# An antibody Fv against 2-iminobutanoate/2-iminopropanoate deaminase

Let's begin with the surface the antibody covers. On our target, 2-iminobutanoate/2-iminopropanoate deaminase, that surface takes in a strand near the N terminus, the loop following it, a second loop, and one end of a helix.

Here is the target: MSSLIRKVISTAKAPGAIGPYSQAVLVDRTLYISGQIGMNPSSGQLVPGGVTEEANQALKNMGEILKAAGCDFTNVVKTTVLLADINDFNTVNEIYKQYFKSSFPARAAYQVAALPKGGRVEIEAVAVQGPLTTA

And here is our starting Fv: VH: EVQLVQSGAEVKKPGSSVKVSCKASGYWSENNYFSWVRQAPGQGLEWMGEINILNGKAYYAQKFQGRVTITADESTSTAYMELSSLRSEDTAVYYCAREFAVDGSVYTYWGQGTLVTVSS VL: NFMLTQPHSVSESPGKTVTISCTRSSGSISDDPVQWYQQRPGSAPTTVIYRSKKRPSGVPDRFSGSIDSSSNSASLTISGLKTEDEADYYCQSDDSSNNIEVFGGGTKLTVL

The two are predicted to dock like this:
Amino acid sequence: MSSLIRKVISTAKAPGAIGPYSQAVLVDRTLYISGQIGMNPSSGQLVPGGVTEEANQALKNMGEILKAAGCDFTNVVKTTVLLADINDFNTVNEIYKQYFKSSFPARAAYQVAALPKGGRVEIEAVAVQGPLTTA
Amino acid sequence: EVQLVQSGAEVKKPGSSVKVSCKASGYWSENNYFSWVRQAPGQGLEWMGEINILNGKAYYAQKFQGRVTITADESTSTAYMELSSLRSEDTAVYYCAREFAVDGSVYTYWGQGTLVTVSS
Amino acid sequence: NFMLTQPHSVSESPGKTVTISCTRSSGSISDDPVQWYQQRPGSAPTTVIYRSKKRPSGVPDRFSGSIDSSSNSASLTISGLKTEDEADYYCQSDDSSNNIEVFGGGTKLTVL
């Protein structure tokens, strides 16, 4: 039985880890992306503008991590959308659709008691390095 | 310990091509982009393009579009930059650069540079 | 699509503080993290600031980075100047929408 290689994927273009986790971990072709909140990587603060601007920044951060792993949003096969308020779901969907345009990932979405830094949304993802073909 | 080691200096005639290599070594997980930046004598740093070694996708600065080709060999962690139709203005030191994770920090490491001299 | 503008040169005495500016021509300086590179003559650049404000391990704490949204600029500040700080300094940021990197023109720091 051969061992699999575990690679830490990171980029300065997304927020650095602020705890005991990696921005992403790659094993074989599968990329596990840490939950992204609407944090500006330069300021280290949540972007102003509420859930809409936070969702956009979270997905921009995810995009940089994907790019660092040789992926883009079409490589994402699973997302989990964590909401401070379930009533924000439709608003987050409108932003989400700007990044996930076809071959939509499998998704769970639900409300949580609290998010880091008092955020309104957090999105985590699993991606698979391409090329991928749709059957 | 991470290193970026580039191929040696080259002297070229106008109209020819040059291919510079950049080999990454080390045991750290890394951003898989190799960037190419050049510096003409007495001038600033000028980004040429980059490639992701995992999927072979390259991006180029508009100024070099059509003259530069960046390729990679994932199995050897080596990137290549080929510049064609060389002119005297292409005389420069050519650097490769790559992000590496070190002790919770992620920042850019630079190769030693490759001098390319274009003269008749 | 944007440019980063730096002063051509700055000078200051040992022990003093210098600030090198990096002004972004369009879009917000806050949109894309700023890196700062130090390049001594005959050497490759090295990173002194990343993510606009962070220092790599081994870079002295007298180097600091900041962002000013009102002037749309980033700054590298070097306090307690030493003669070894005499170098060229470059700011760099990505145009993430177009997948390109943008460098400032560079600033020659002279320590008198």
């Amino acid at each position: 039985m051969s061992s699999l290689i575990r690679k830490v994927i990171s980029t300065a273009k997304a927020p650095g880890a602020i705890g005991p986790y990696s921005q992403a971990v790659l094993v074989d072709r599968t990329l596990y992306i840490s939950g992204q909140i609407g944090m500006n990587p330069s300021s280290g603060q949540l972007v102003p503008g509420g859930v809409t601007e936070e969702a956009n920044q979270a997905l921009k951060n995810m995009g940089e991590i994907l790019k660092a792993a040789g992926c883009d949003f079409t490589n994402v096969v699973k997302t989990t959308v964590l909401l401070a308020d379930i009533n924000d779901f439709n608003t987050v969907n409108e932003i989400y659709k700007q990044y996930f345009k076809s071959s939509f990932p499998a998704r769970a979405a639900y409300q949580v008691a609290a998010l880091p830094k008092g955020g309104r949304v957090e999105i985590e993802a699993v991606a698979v390095q391409g090329p991928l073909t749709t059957a | 310990e991470v290193q970026l080691v580039q191929s040696g200096a080259e002297v070229k005639k106008p109209g020819s091509s040059v291919k510079v290599s950049c080999k990454a070594s080390g045991y750290w997980s890394e951003n898989n982009y190799f960037s190419w930046v050049r510096q003409a004598p007495g001038q600033g740093l000028e980004w040429m393009g980059e490639i992701n070694i995992l999927n072979g996708k390259a991006y180029y600065a508009q100024k070099f579009q059509g003259r530069v080709t960046i390729t990679a060999d994932e199995s050897t962690s080596t990137a290549y930059m080929e510049l064609s139709s060389l002119r005297s203005e292409d005389t420069a030191v050519y650097y490769c650069a790559r992000e590496f994770a070190v002790d919770g920090s992620v920042y850019t490491y630079w190769g030693q540079g490759t001098l390319v001299t274009v003269s008749s | 699509n944007f440019m980063l503008t730096q002063p051509h040169s700055v000078s200051e005495s040992p022990g003093k503080t210098v600030t090198i500016s990096c002004t972004r021509s369009s879009g917000s300086i806050s949109d894309d993290p700023v890196q700062w590179y130090q390049q001594r003559p005959g050497s490759a650049p090295t990173t002194v600031i990343y993510r606009s404000k962070k220092r790599p391990s081994g870079v002295p704490d007298r180097f600091s980075g900041s962002i000013d949204s009102s002037s749309n600029s980033a700054s590298l500040t070097i306090s307690g100047l030493k003669t070894e700080d005499e170098a060229d300094y470059y700011c760099q940021s990505d145009d993430s929408s177009n997948n390109i990197e943008v460098f400032g023109g560079g600033t020659k720091l002279t320590v008198l």

The prefixes H: and L: mark the binder's heavy and light chains, and residues without a prefix belong to the target. Numbering runs sequentially along each chain, with no antibody scheme. Each round makes one swap in the best design so far. All the structures and binding outcomes are computational estimates, and none has been measured.

## 1. H:N31D

With H:N31D, the binder is predicted to hold the target less avidly. The asparagine, in CDR-H1, only brushes S10, T11 and A68, and the aspartate variant cannot be placed reliably. Since the two side chains are similar in size, I suspect the added negative charge. We keep asparagine.

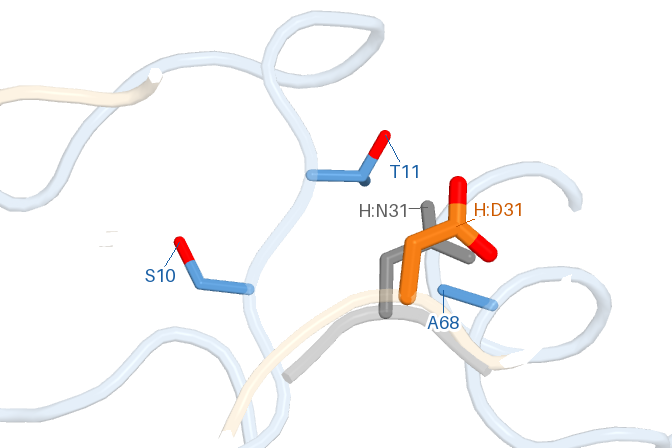
H:N31D near S10, T11 and A68, with the old side chain gray, the new one orange and target residues blue. The close-ups each come from a single predicted structure, whose polar contacts are dashed; a bond that most other predictions lack is treated as absent in the text.

## 2. L:N99I

Predicted affinity following L:N99I turns out lower. This CDR-L3 asparagine hydrogen-bonds to K67 on the helix. We have no dependable structure for the variant, but an isoleucine side chain cannot make that bond, which may explain the loss. Asparagine stays.

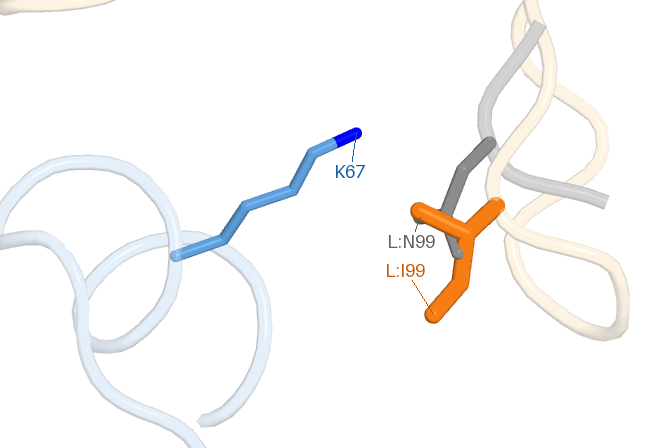
L:N99I beside the target's K67.

## 3. L:S52Y

The way I read the prediction, L:S52Y is a large loss for binding. In CDR-L2, the serine sits against S42 and hydrogen-bonds to it. How the variant docks is uncertain, though a tyrosine ring is plausibly too bulky for such a close approach. We keep serine.

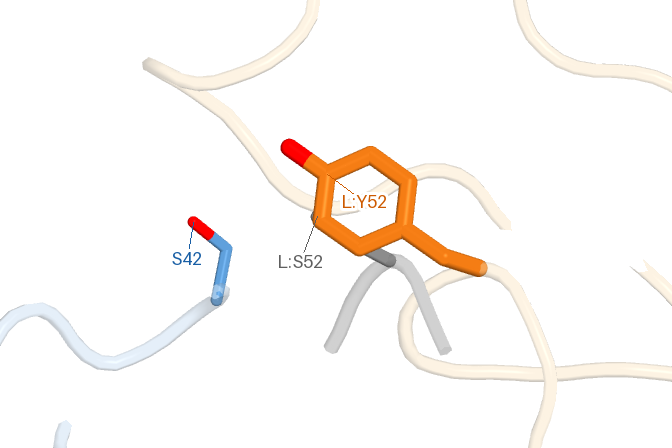
L:S52Y beside the target's S42.

## 4. L:E101W

The L:E101W variant is computed to be a weaker binder than the best design so far. This CDR-L3 glutamate only grazes K13, and the variant yields no trustworthy complex, so contacts tell us little. Losing a negative charge near the lysine could matter, as could adding bulk. Glutamate stays.

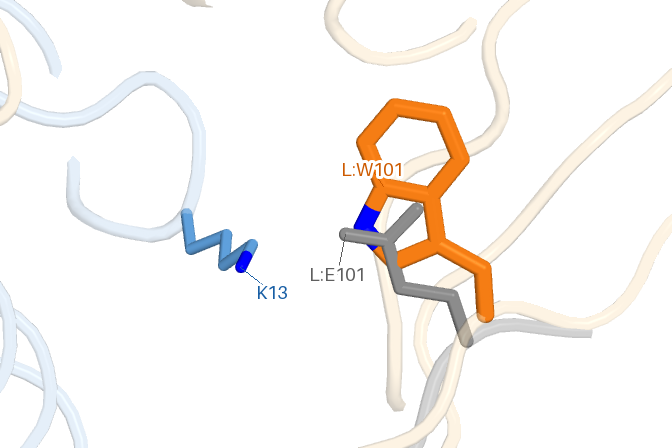
L:E101W near the target's K13.

## 5. H:N31Q

With H:N31Q, we can expect the binder to grip the target less avidly. Glutamine keeps the amide but adds a methylene where asparagine lightly meets S10, T11 and A68. Perhaps the extra length fits poorly, although the variant's placement is too uncertain to show it. We stay with asparagine.

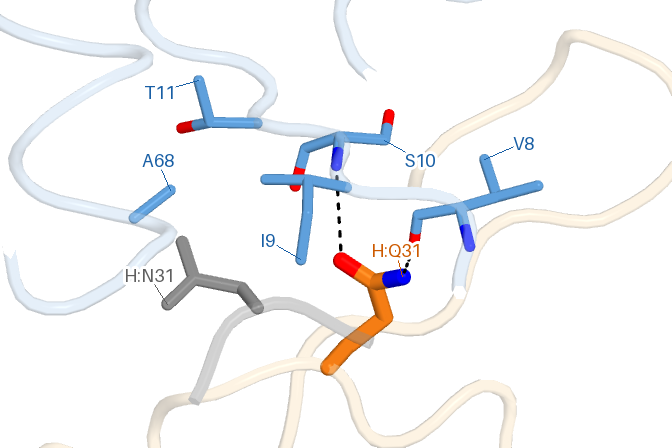
H:N31Q with target residues V8 through T11 and A68.

## 6. H:N52A

Computed affinity following H:N52A turns out far lower. This CDR-H2 asparagine hydrogen-bonds to the backbone of K67, near the end of the helix, where carbonyls often lack partners within the helix. No reliable complex emerges with alanine, whose methyl group cannot offer that bond. I infer that the amide is an anchor, and it stays.

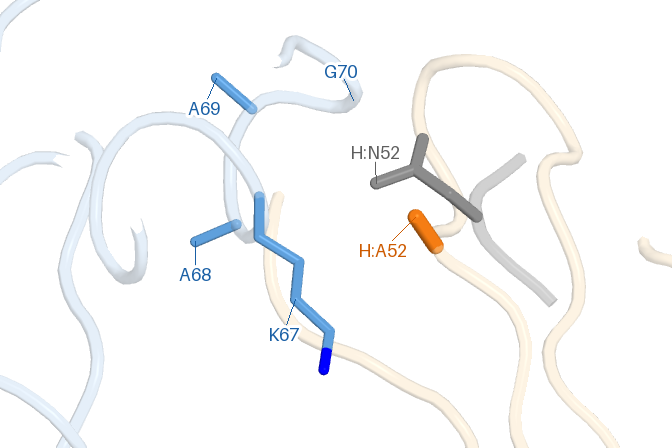
H:N52A beside target residues K67 through G70.

## 7. H:E30G

As I see it, H:E30G is a large gain for predicted binding. The CDR-H1 glutamate hardly reaches V8 and I9, whereas glycine makes backbone-to-backbone hydrogen bonds with V8 and S10. Next door, H:N31 gains its own backbone bond to S10, although H:Y33 stops resting against K67 and A68.

Glycine has no side chain and unusual backbone freedom, which probably lets the loop lie along the target's strand. We carry this swap forward.

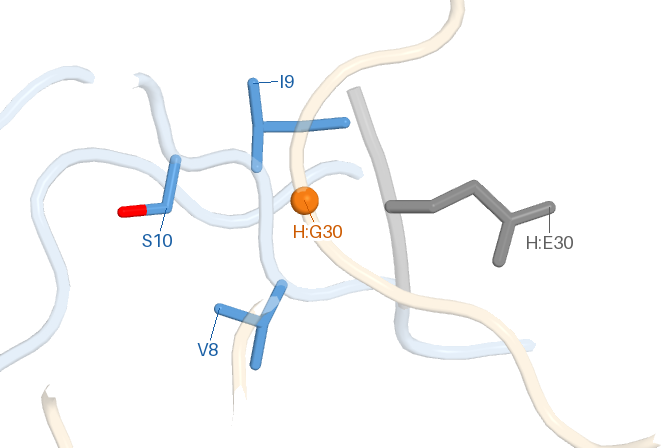
H:E30G alongside the target's V8, I9 and S10.

## 8. H:N31G

The H:N31G variant is predicted to bind about as well as the best design so far. The backbone bond to S10 survives, but the packing against A68 goes, as does the backbone bond from H:N32 to A68. Meanwhile H:E74 gains a salt bridge to K7, and H:E99 settles against T11.

These changes may offset each other. The position seems to tolerate losing its side chain better than gaining charge or length, though those swaps came before H:E30G. We retain asparagine.

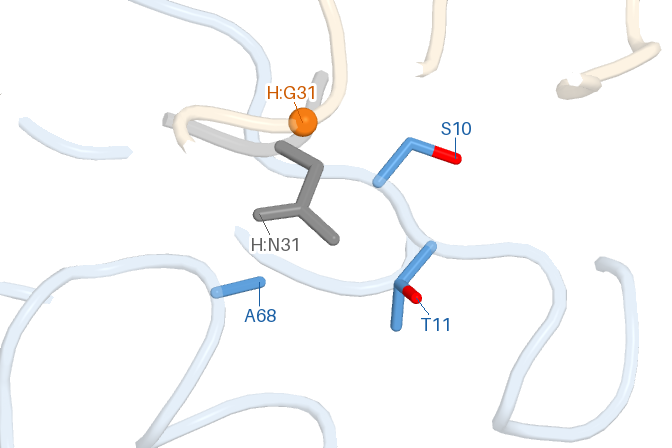
H:N31G near the target's S10, T11 and A68.

## 9. L:R51W

With L:R51W, the binder is expected to bind far less avidly. This CDR-L2 arginine lies against A12 and hydrogen-bonds to the backbone of T11 and A14. The variant has no convincing docked structure, but a rigid indole is unlikely to match arginine's reach and multiple hydrogen-bond donors. Arginine stays.

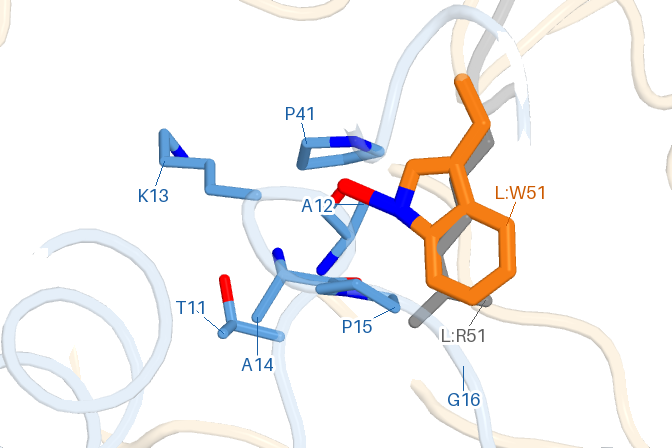
L:R51W with target residues T11 through G16 and P41.

## 10. H:Y33R

Modelled affinity following H:Y33R turns out higher. By now the CDR-H1 tyrosine only skims K67. The arginine sits near K13, another positive charge, so its own contacts don't explain the gain.

Elsewhere, H:N31 gains a hydrogen bond to T11, H:N52 nestles against G70, and H:E74 forms a salt bridge with K7. The benefit may therefore be indirect. We carry H:Y33R forward with H:E30G.

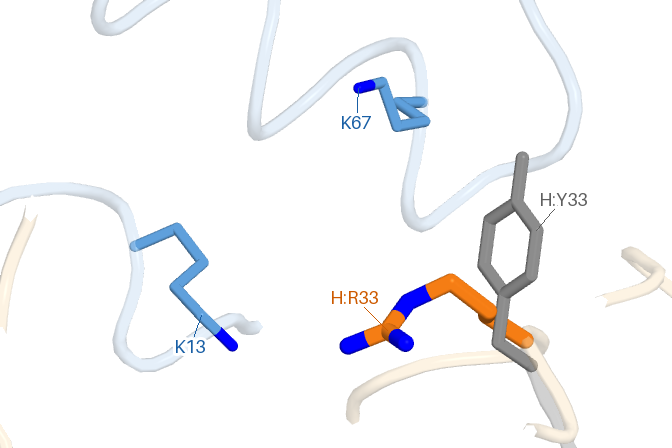
H:Y33R with the target's K13 and K67.

## 11. H:G30A

To my eye, H:G30A is a loss for predicted binding. Alanine makes the same backbone bonds to V8 and S10, so the contacts leave this unexplained. With both alanine and glutamate faring worse than glycine, I suspect a side chain here strains or crowds the loop. Glycine stays.

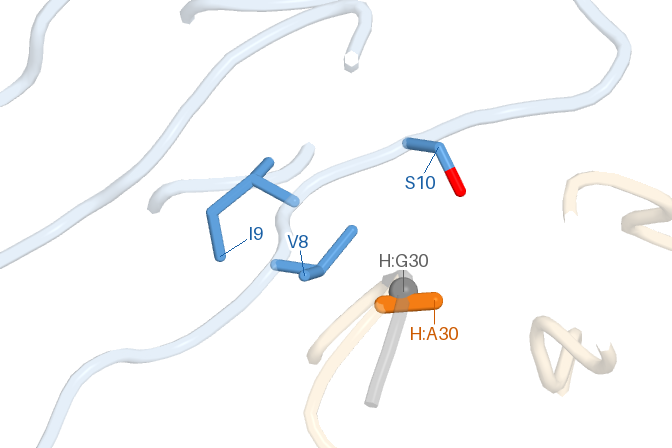
H:G30A alongside the target's V8, I9 and S10.

## 12. L:S30L

The L:S30L variant is modelled as a stronger binder than the best design so far. This CDR-L1 position keeps the hydrogen bond from its backbone to N40, and leucine adds packing against that residue. L:R51 also comes up against P41, and the framework residue L:I67 against S42 and S43.

The larger nonpolar side chain seems to give a snugger fit along this target loop. We carry it forward.

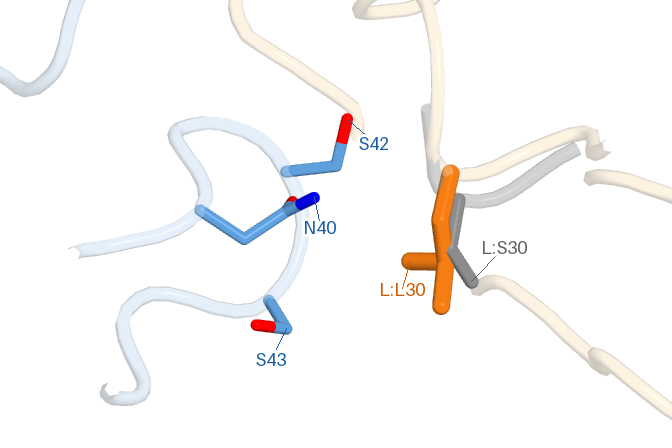
L:S30L with the target's N40, S42 and S43.

## 13. H:E99V

With H:E99V, the binder is predicted to hold on far less avidly. Consider what this CDR-H3 glutamate does: it fits against T11 and A12, hydrogen-bonds to T11 and the backbone of A12, and forms a salt bridge with K13. Valine makes no lasting target contact.

In CDR-H1, hydrogen bonds from H:G30 to S10, H:N31 to T11 and H:N32 to A68 also disappear. New contacts from H:Y27 to R6 and H:S29 to V8 apparently cannot compensate. Glutamate stays.

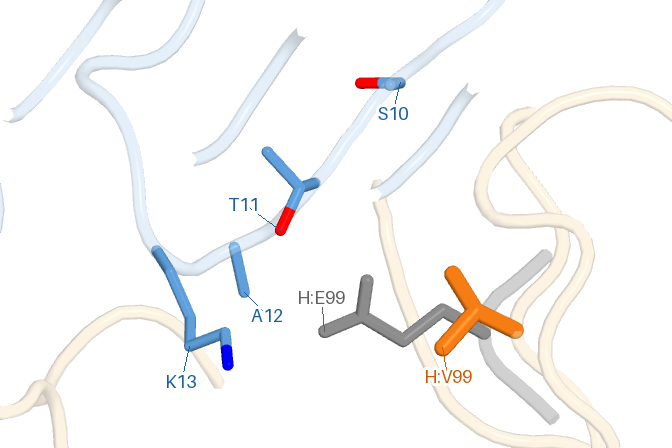
H:E99V beside target residues S10 through K13.

## 14. L:D32N

Predicted affinity following L:D32N turns out essentially unchanged. This CDR-L1 aspartate forms a salt bridge with K60 in the starting design, but now only brushes K60 and S42. Asparagine has similarly faint contact with S42 and E64. H:R33 gains packing against K67, while L:I67 loses its hold on S42 and S43. The charge seems dispensable in this setting, but with nothing gained we keep aspartate.

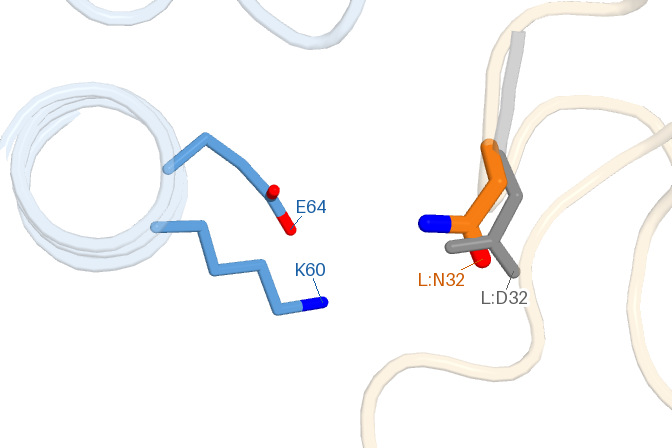
L:D32N near the target's K60 and E64.

## What this target wants from a binder

The best design overall combines H:E30G, H:Y33R and L:S30L. It is predicted to bind far better than the start, and its interface is modelled with confidence.

Here is its sequence: VH: EVQLVQSGAEVKKPGSSVKVSCKASGYWSGNNRFSWVRQAPGQGLEWMGEINILNGKAYYAQKFQGRVTITADESTSTAYMELSSLRSEDTAVYYCAREFAVDGSVYTYWGQGTLVTVSS VL: NFMLTQPHSVSESPGKTVTISCTRSSGSILDDPVQWYQQRPGSAPTTVIYRSKKRPSGVPDRFSGSIDSSSNSASLTISGLKTEDEADYYCQSDDSSNNIEVFGGGTKLTVL

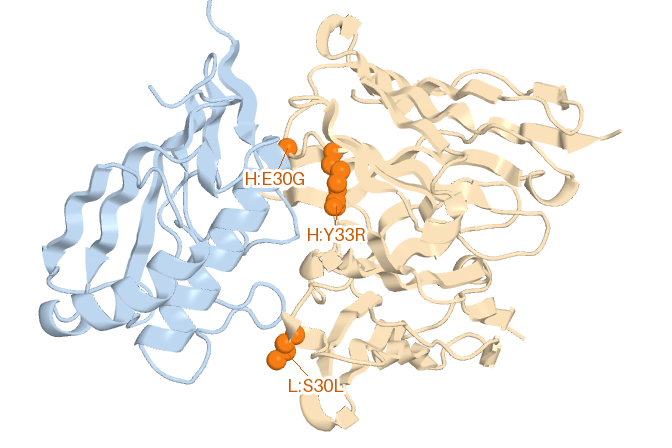
The whole final complex, with the target pale blue, the binder pale orange and the side chains that differ from the start as orange spheres.

The predictions favor a binder that hydrogen-bonds to the target's exposed backbone. That means glycine at H:30 to pair with V8 and S10, glutamate at H:99 and arginine at L:51 for the loop from T11 to A14, and asparagine at H:52 for the end of the helix.

Around that core, they favor a small hydroxyl side chain at L:52 facing S42, an amide at L:99 facing K67, and leucine at L:30 against N40. They also prefer arginine to tyrosine at H:33 and glutamate to tryptophan at L:101, for less clear reasons.

They argue against bulky aromatics at L:51 and L:52, negative charge or extra length at H:31, and even a methyl group at H:30. And where a polar side chain bonds to the target, as at H:52, H:99 and L:99, they advise against trading it for a nonpolar one.